An arginine flanked in sequence by two leucines stands out in this site, which mixes basic and aromatic side chains. The target is a DUF1064 domain-containing protein from Stenotrophomonas, possibly one domain of it, and the binder is an antibody Fv. All structures and binding outcomes here come from prediction, not from measurement.

Target sequence: MNKTEARYAQYLDALKTAGEVDWWAFESVKLRLAKRAWFTVDFVVRYVDGHIELHEVKGRKGERYWAEEDAKLKVKFAAESFPFWRVKVVWPGAGGVWREELF

Starting Fv: VH: EVQLVESGGGVVQPGRSLRLSCAASGFPFFLYLMHWVRQAPGKGPEWVAVINFDGSYTHSADSVKGRFTISRDNSFNTLYLQMNSLGPEDTAVYYCARSTPGFDPQYYGNIFFFWGQGTLVTVSS VL: QSVLTQPPSVSGAPGQRVTISCTGSSSNIGDDDDVHWYQQLPGRAPKLLIFDDDERASGVPDRFSGSKSGTSASLAITGLQTEDEAYYYCQSNGDNPATAVFGGGTKVTVL

Numbering is sequential along each chain. Binder residues are marked HC (heavy chain) or LC (light chain), and unmarked residues are the target's. At the start, the HC loops cover hydrophobic residues including Trp23, Ile52, Phe84 and Trp85, while acidic LC residues pair with Arg32, Lys35 and Arg36. Each variant is built on and compared with the current lead, initially the starting Fv.

HC P28S/L31Y with LC E55Q ranks far worse. In the lead, CDR-H1 sets HC Pro28 against Trp23 and Ser28, and HC Leu31 among Val29, Val44, Ile52 and Trp85, while LC Glu55 pairs with Arg36. The variant has no reliable pose, so crowding by tyrosine and loss of charge are only possible causes.

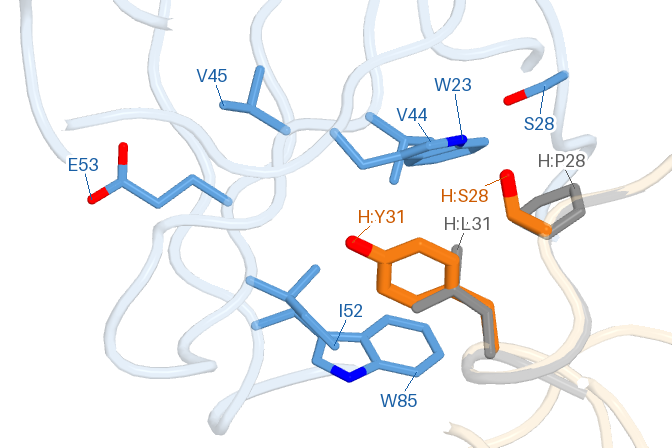
HC L31Y and P28S laid onto the earlier pose near Trp23, Ser28, Val44, Ile52 and Trp85, with old side chains gray, new ones orange and target residues blue. The close-ups each come from a single predicted structure, whose polar contacts are dashed; a bond that most other predictions lack is treated as absent in the text.

HC F30T/L31Y/T100S is a much poorer predicted binder, again without a dependable pose. It gives up the HC Phe30 ring that lies against Trp23, Val44, Arg46 and Ile52; HC Thr100 only grazes Trp38. The recurrence of L31Y suggests, without proving, that this hydrophobic patch suits leucine better than tyrosine.

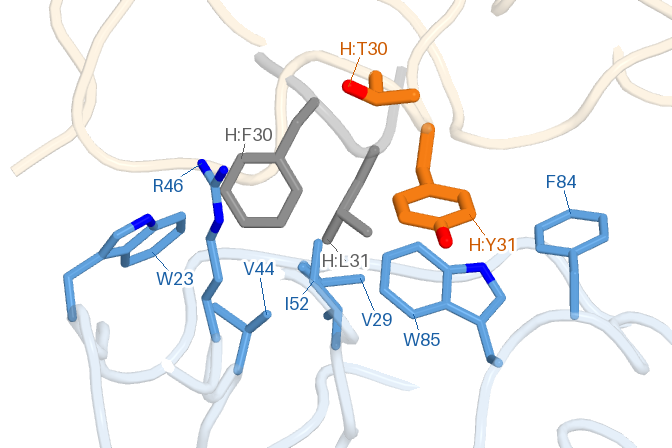
HC L31Y and F30T with Trp23, Val29, Val44, Arg46, Ile52 and Trp85.

HC F30Q with LC F51L ranks about the same and is not kept. HC Gln30 retains Ile52 and hydrogen-bonds to Arg46, but leaves Trp23 and Val44. Framework LC Leu51 hardly reaches Trp38, which the phenylalanine covered. New hydrogen bonds, including one from LC Glu55 to Trp38, may offset the lost packing.

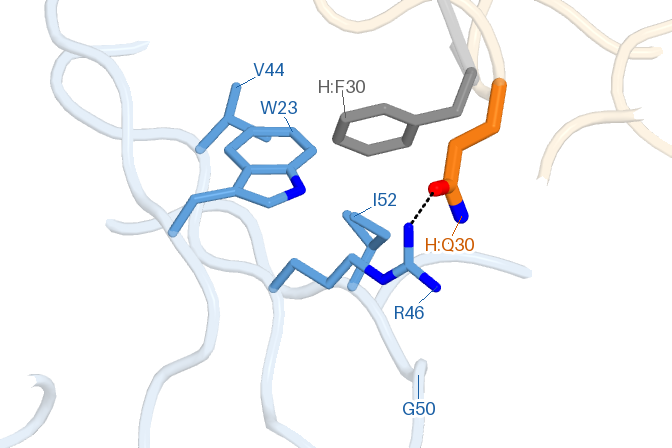
HC F30Q with Trp23, Val44, Arg46 and Ile52.

With HC F103L/F113L, the modelled interface deteriorates. Both substitutions remove CDR-H3 rings: HC Phe103 rests on Phe82, Pro83 and Phe84, and HC Phe113 on Trp38. The variant cannot be placed with confidence, and the two effects cannot be separated.

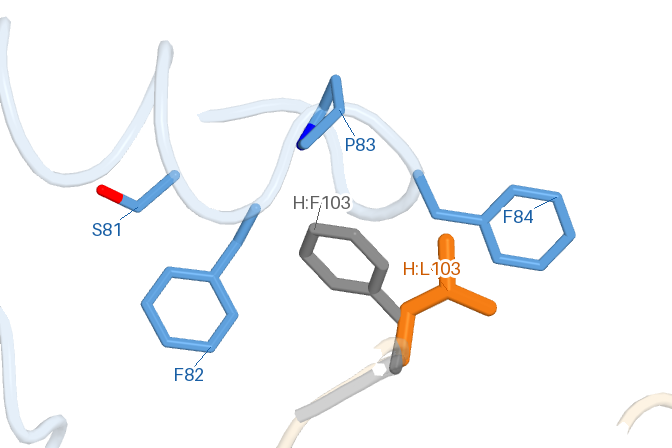
HC F103L with Ser81, Phe82, Pro83 and Phe84.

HC F103L with LC E55Y is far inferior by the score and also lacks a clear pose. Tyrosine cannot keep the salt bridge from LC Glu55 to Arg36. Both variants that neutralize this glutamate fare badly, though each carries other changes.

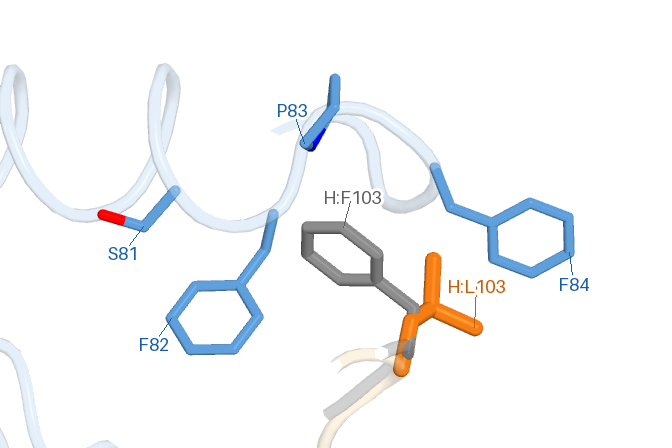
HC F103L beside the target's Ser81 to Phe84 segment.

HC F103G/Y107I is a much better predicted binder and becomes the current lead. HC Gly103 gives up the ring's packing and only brushes Phe84, and HC position 107 has no consistent contact before or after. HC Thr100 gains packing on Arg32, but the contacts hardly explain so large a gain. Glycine may let CDR-H3 settle in a way that phenylalanine and leucine do not.

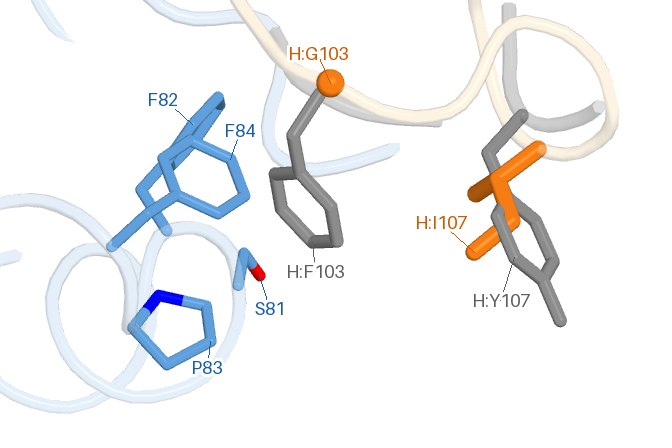
HC F103G and Y107I with Ser81, Phe82, Pro83 and Phe84.

HC F53Y/I111V with LC D34E is predicted to destabilize the complex greatly. In CDR-H2, HC Tyr53 still lies on Phe84 and Trp85, and HC position 111 remains marginal at Arg32. LC Glu34 touches Lys35 but loses the aspartate's salt bridge. Packing of HC Tyr32 on Val29 and HC Thr100 on Arg32 also disappears. A hydroxyl in the aromatic patch could contribute.

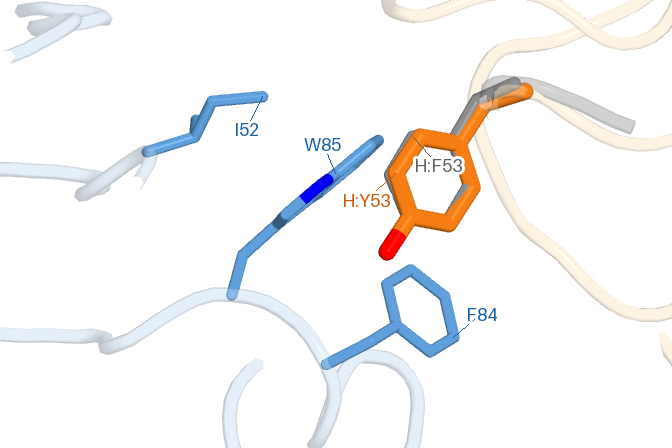
HC F53Y with Ile52, Phe84 and Trp85.

HC G102Y with LC D54T ranks much worse, and its pose is uncertain. HC Gly102 skims Phe82, Phe84 and Trp85, where a ring may not fit. Threonine also removes the charge with which LC Asp54 pairs with Arg36.

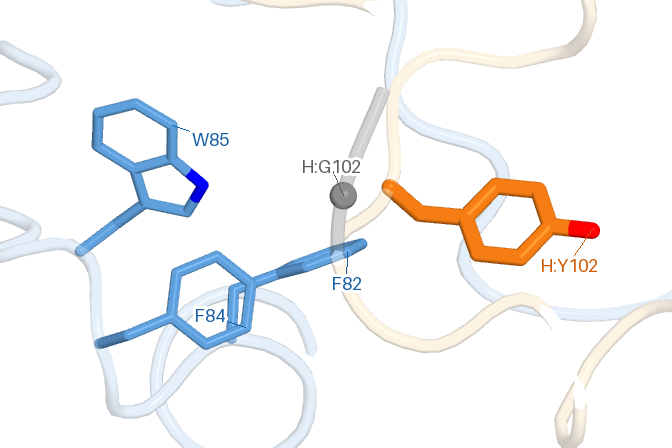
HC G102Y with Phe82, Phe84 and Trp85.

The modelled interface deteriorates sharply with HC P101T/I111F and LC D52E, leaving no trustworthy pose. In the lead, HC Pro101 nestles against Val29, Leu31 and Trp85, HC Ile111 grazes Arg32, and LC Asp52 forms a salt bridge with that arginine. Losing the proline's rigidity and nonpolar surface is one plausible cause.

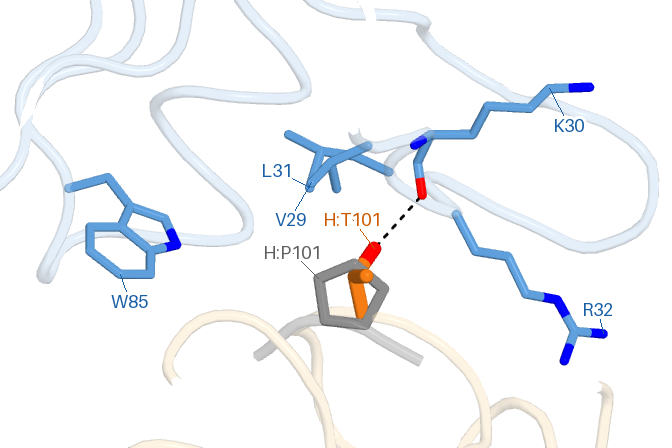
HC P101T with Val29, Leu31, Arg32 and Trp85.

HC F53W/Y108A with LC D52E is superior by the score and takes over as the current lead. The larger HC Trp53 adds Ile52 to its contacts with Phe84 and Trp85. HC Ala108 trades packing on Arg32 and Leu33 for a backbone hydrogen bond to Arg32. LC Glu52 keeps the Arg32 salt bridge, lies against Lys35 and Trp38, and hydrogen-bonds to Trp38 and the Arg36 backbone. CDR-H1 loses some packing on Ser28 and Val29. The glutamate's reach looks useful, but it also appears in the preceding variant, so credit stays with the set.

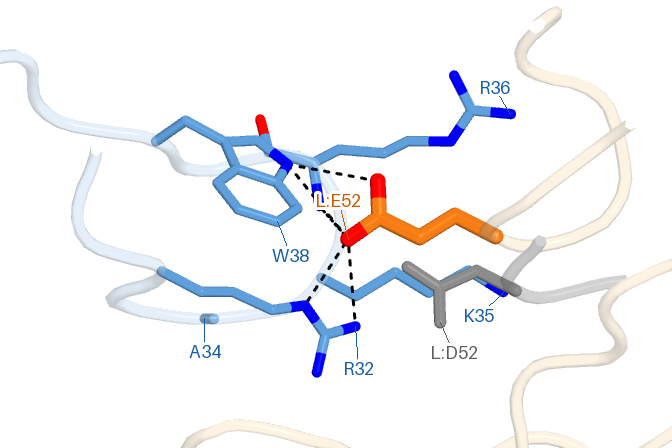
LC D52E with Arg32, Lys35, Arg36 and Trp38.

HC W53V/G102F with LC E52W is a far poorer predicted binder, with no settled pose. It shrinks the side chain covering Ile52, Phe84 and Trp85, again puts a ring at HC position 102, and removes the carboxylate serving Arg32, Arg36 and Trp38. Any of these could be costly.

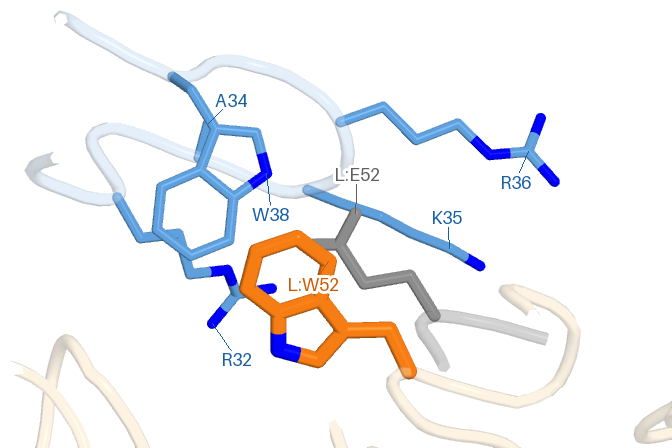
LC E52W with Arg32, Lys35, Arg36 and Trp38.

HC W53F/I107S ranks worse. HC Phe53 keeps Phe84 and Trp85 but falls short of Ile52, consistent with a preference for the larger ring. HC Ser107 loses the isoleucine's light touch on Leu33. The HC Ala108 hydrogen bond to Arg32 also goes, although HC Tyr32 regains Val29.

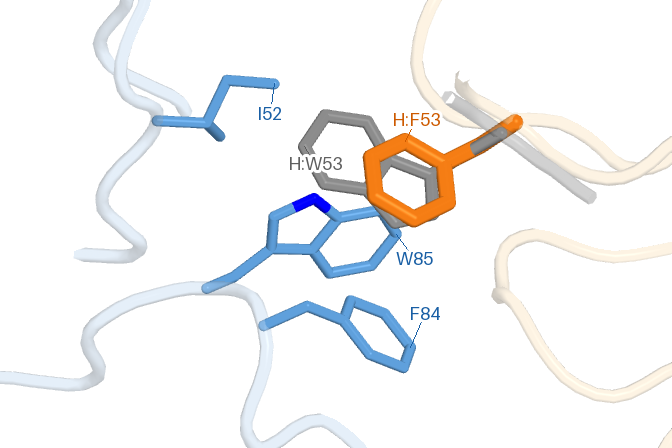
HC W53F with Ile52, Phe84 and Trp85.

HC A108Y/F113D is predicted to destabilize the complex severely. The restored HC Tyr108 lies on Phe82, and the backbone bond to Arg32 is gone. HC Asp113 makes no lasting contact where phenylalanine covered Trp38. Since earlier leads tolerate HC Tyr108, replacing that ring with a charge is the likelier culprit.

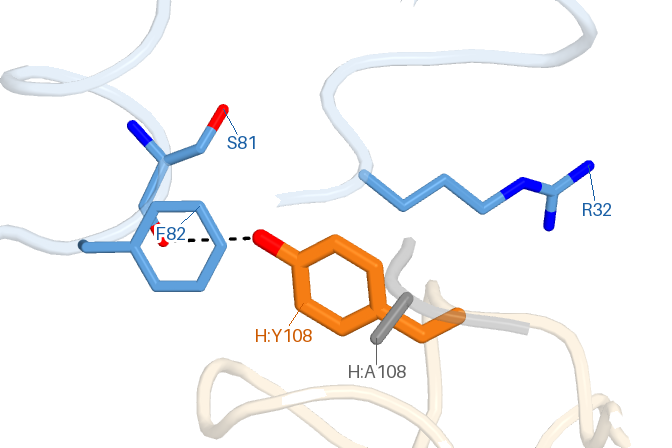
HC A108Y with Arg32, Ser81 and Phe82.

HC P28I/G102P is greatly inferior by the score. HC Ile28 meets Trp23 just as proline does. HC Pro102 gains packing on Trp85, but HC Pro101 loses it, HC Trp53 leaves Ile52, and the HC Ala108 bond to Arg32 breaks. Proline may distort a loop that needs glycine here.

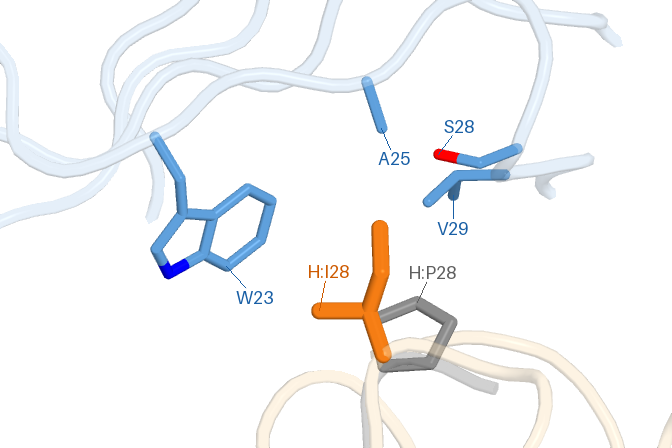
HC P28I with Trp23, Ala25, Ser28 and Val29.

The modelled interface improves with LC D34E/A100V, which becomes the current lead. In CDR-L1, LC Glu34 keeps the salt bridge to Arg32 and the packing on Lys35, but drops the Lys35 salt bridge. LC position 100, in CDR-L3, has no regular target contact either way, while HC Ile107 gains packing on Leu33. These shifts do not clearly explain the gain, and D34E earlier belongs to a much poorer variant.

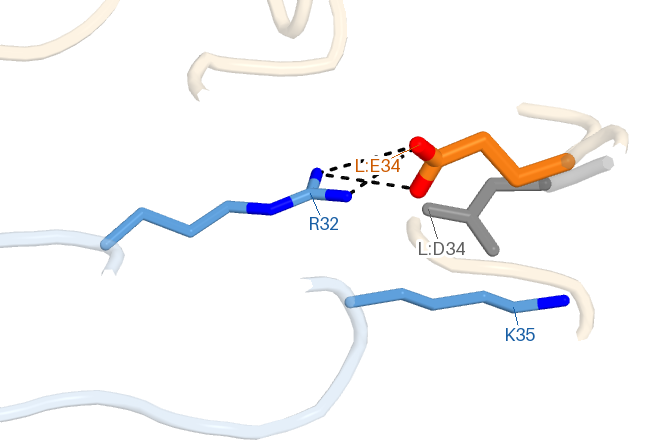
LC D34E with Arg32 and Lys35.

HC G103N with LC D54Y ranks worse. HC Asn103 now presses on Phe84, and LC Tyr54 replaces the Arg36 salt bridge with a hydrogen bond and packing. HC Ile107 slips off Leu33. The new contacts apparently do not repay the lost charge, the lost flexibility, or both.

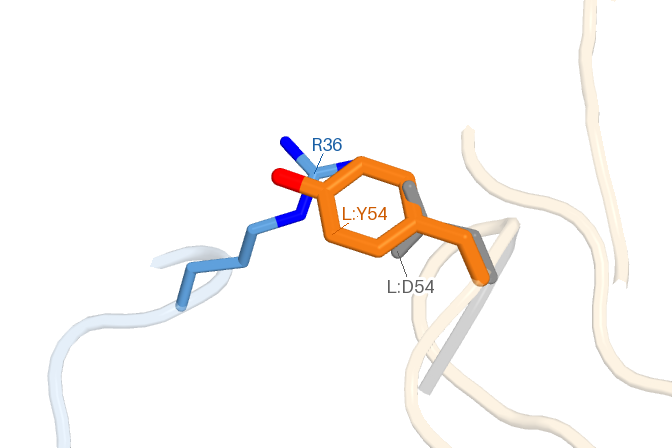
LC D54Y with Arg36.

The best design carries HC F53W/F103G/Y107I/Y108A and LC D34E/D52E/A100V. It ranks far better than the start, and its interface is predicted with confidence.

Final Fv: VH: EVQLVESGGGVVQPGRSLRLSCAASGFPFFLYLMHWVRQAPGKGPEWVAVINWDGSYTHSADSVKGRFTISRDNSFNTLYLQMNSLGPEDTAVYYCARSTPGGDPQIAGNIFFFWGQGTLVTVSS VL: QSVLTQPPSVSGAPGQRVTISCTGSSSNIGDDDEVHWYQQLPGRAPKLLIFEDDERASGVPDRFSGSKSGTSASLAITGLQTEDEAYYYCQSNGDNPATVVFGGGTKVTVL

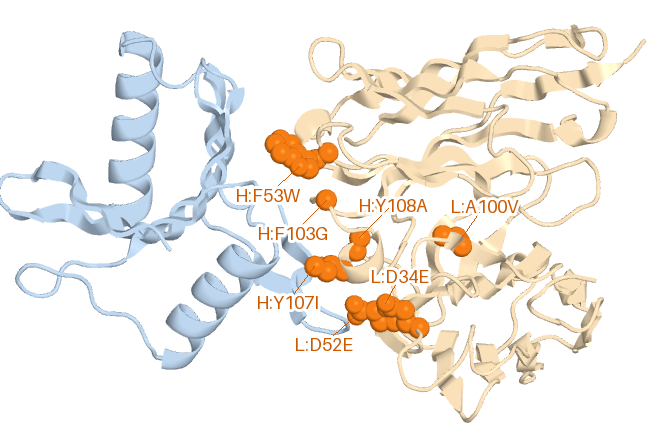
The whole final complex, with the target pale blue, the binder pale orange and side chains that differ from the start as orange spheres.

The predictions favor a binder with a hydrophobic side and an acidic side, though every preference is inferred from combined substitutions. For the patch around Val29, Ile52, Phe84 and Trp85, they favor leucine at HC 31, tryptophan at HC 53 and proline at HC 101. HC Pro28 and Phe30 cover Trp23, although glutamine at HC 30 appears tolerable. Trp38 is best met by an aromatic ring at HC 113.

For Arg32, Lys35 and Arg36, the predictions favor carboxylates: glutamate at LC 34 and 52, with the acids at LC 53 to 55 retained. They also favor glycine at HC 102 and 103, and isoleucine and alanine at HC 107 and 108, whose backbone hydrogen-bonds to Arg32. The changes they argue against are tyrosine at HC 31, a smaller side chain at HC 53, a ring or proline at HC 102, a charge at HC 113, and neutral replacements for LC Glu52, Asp54 or Glu55.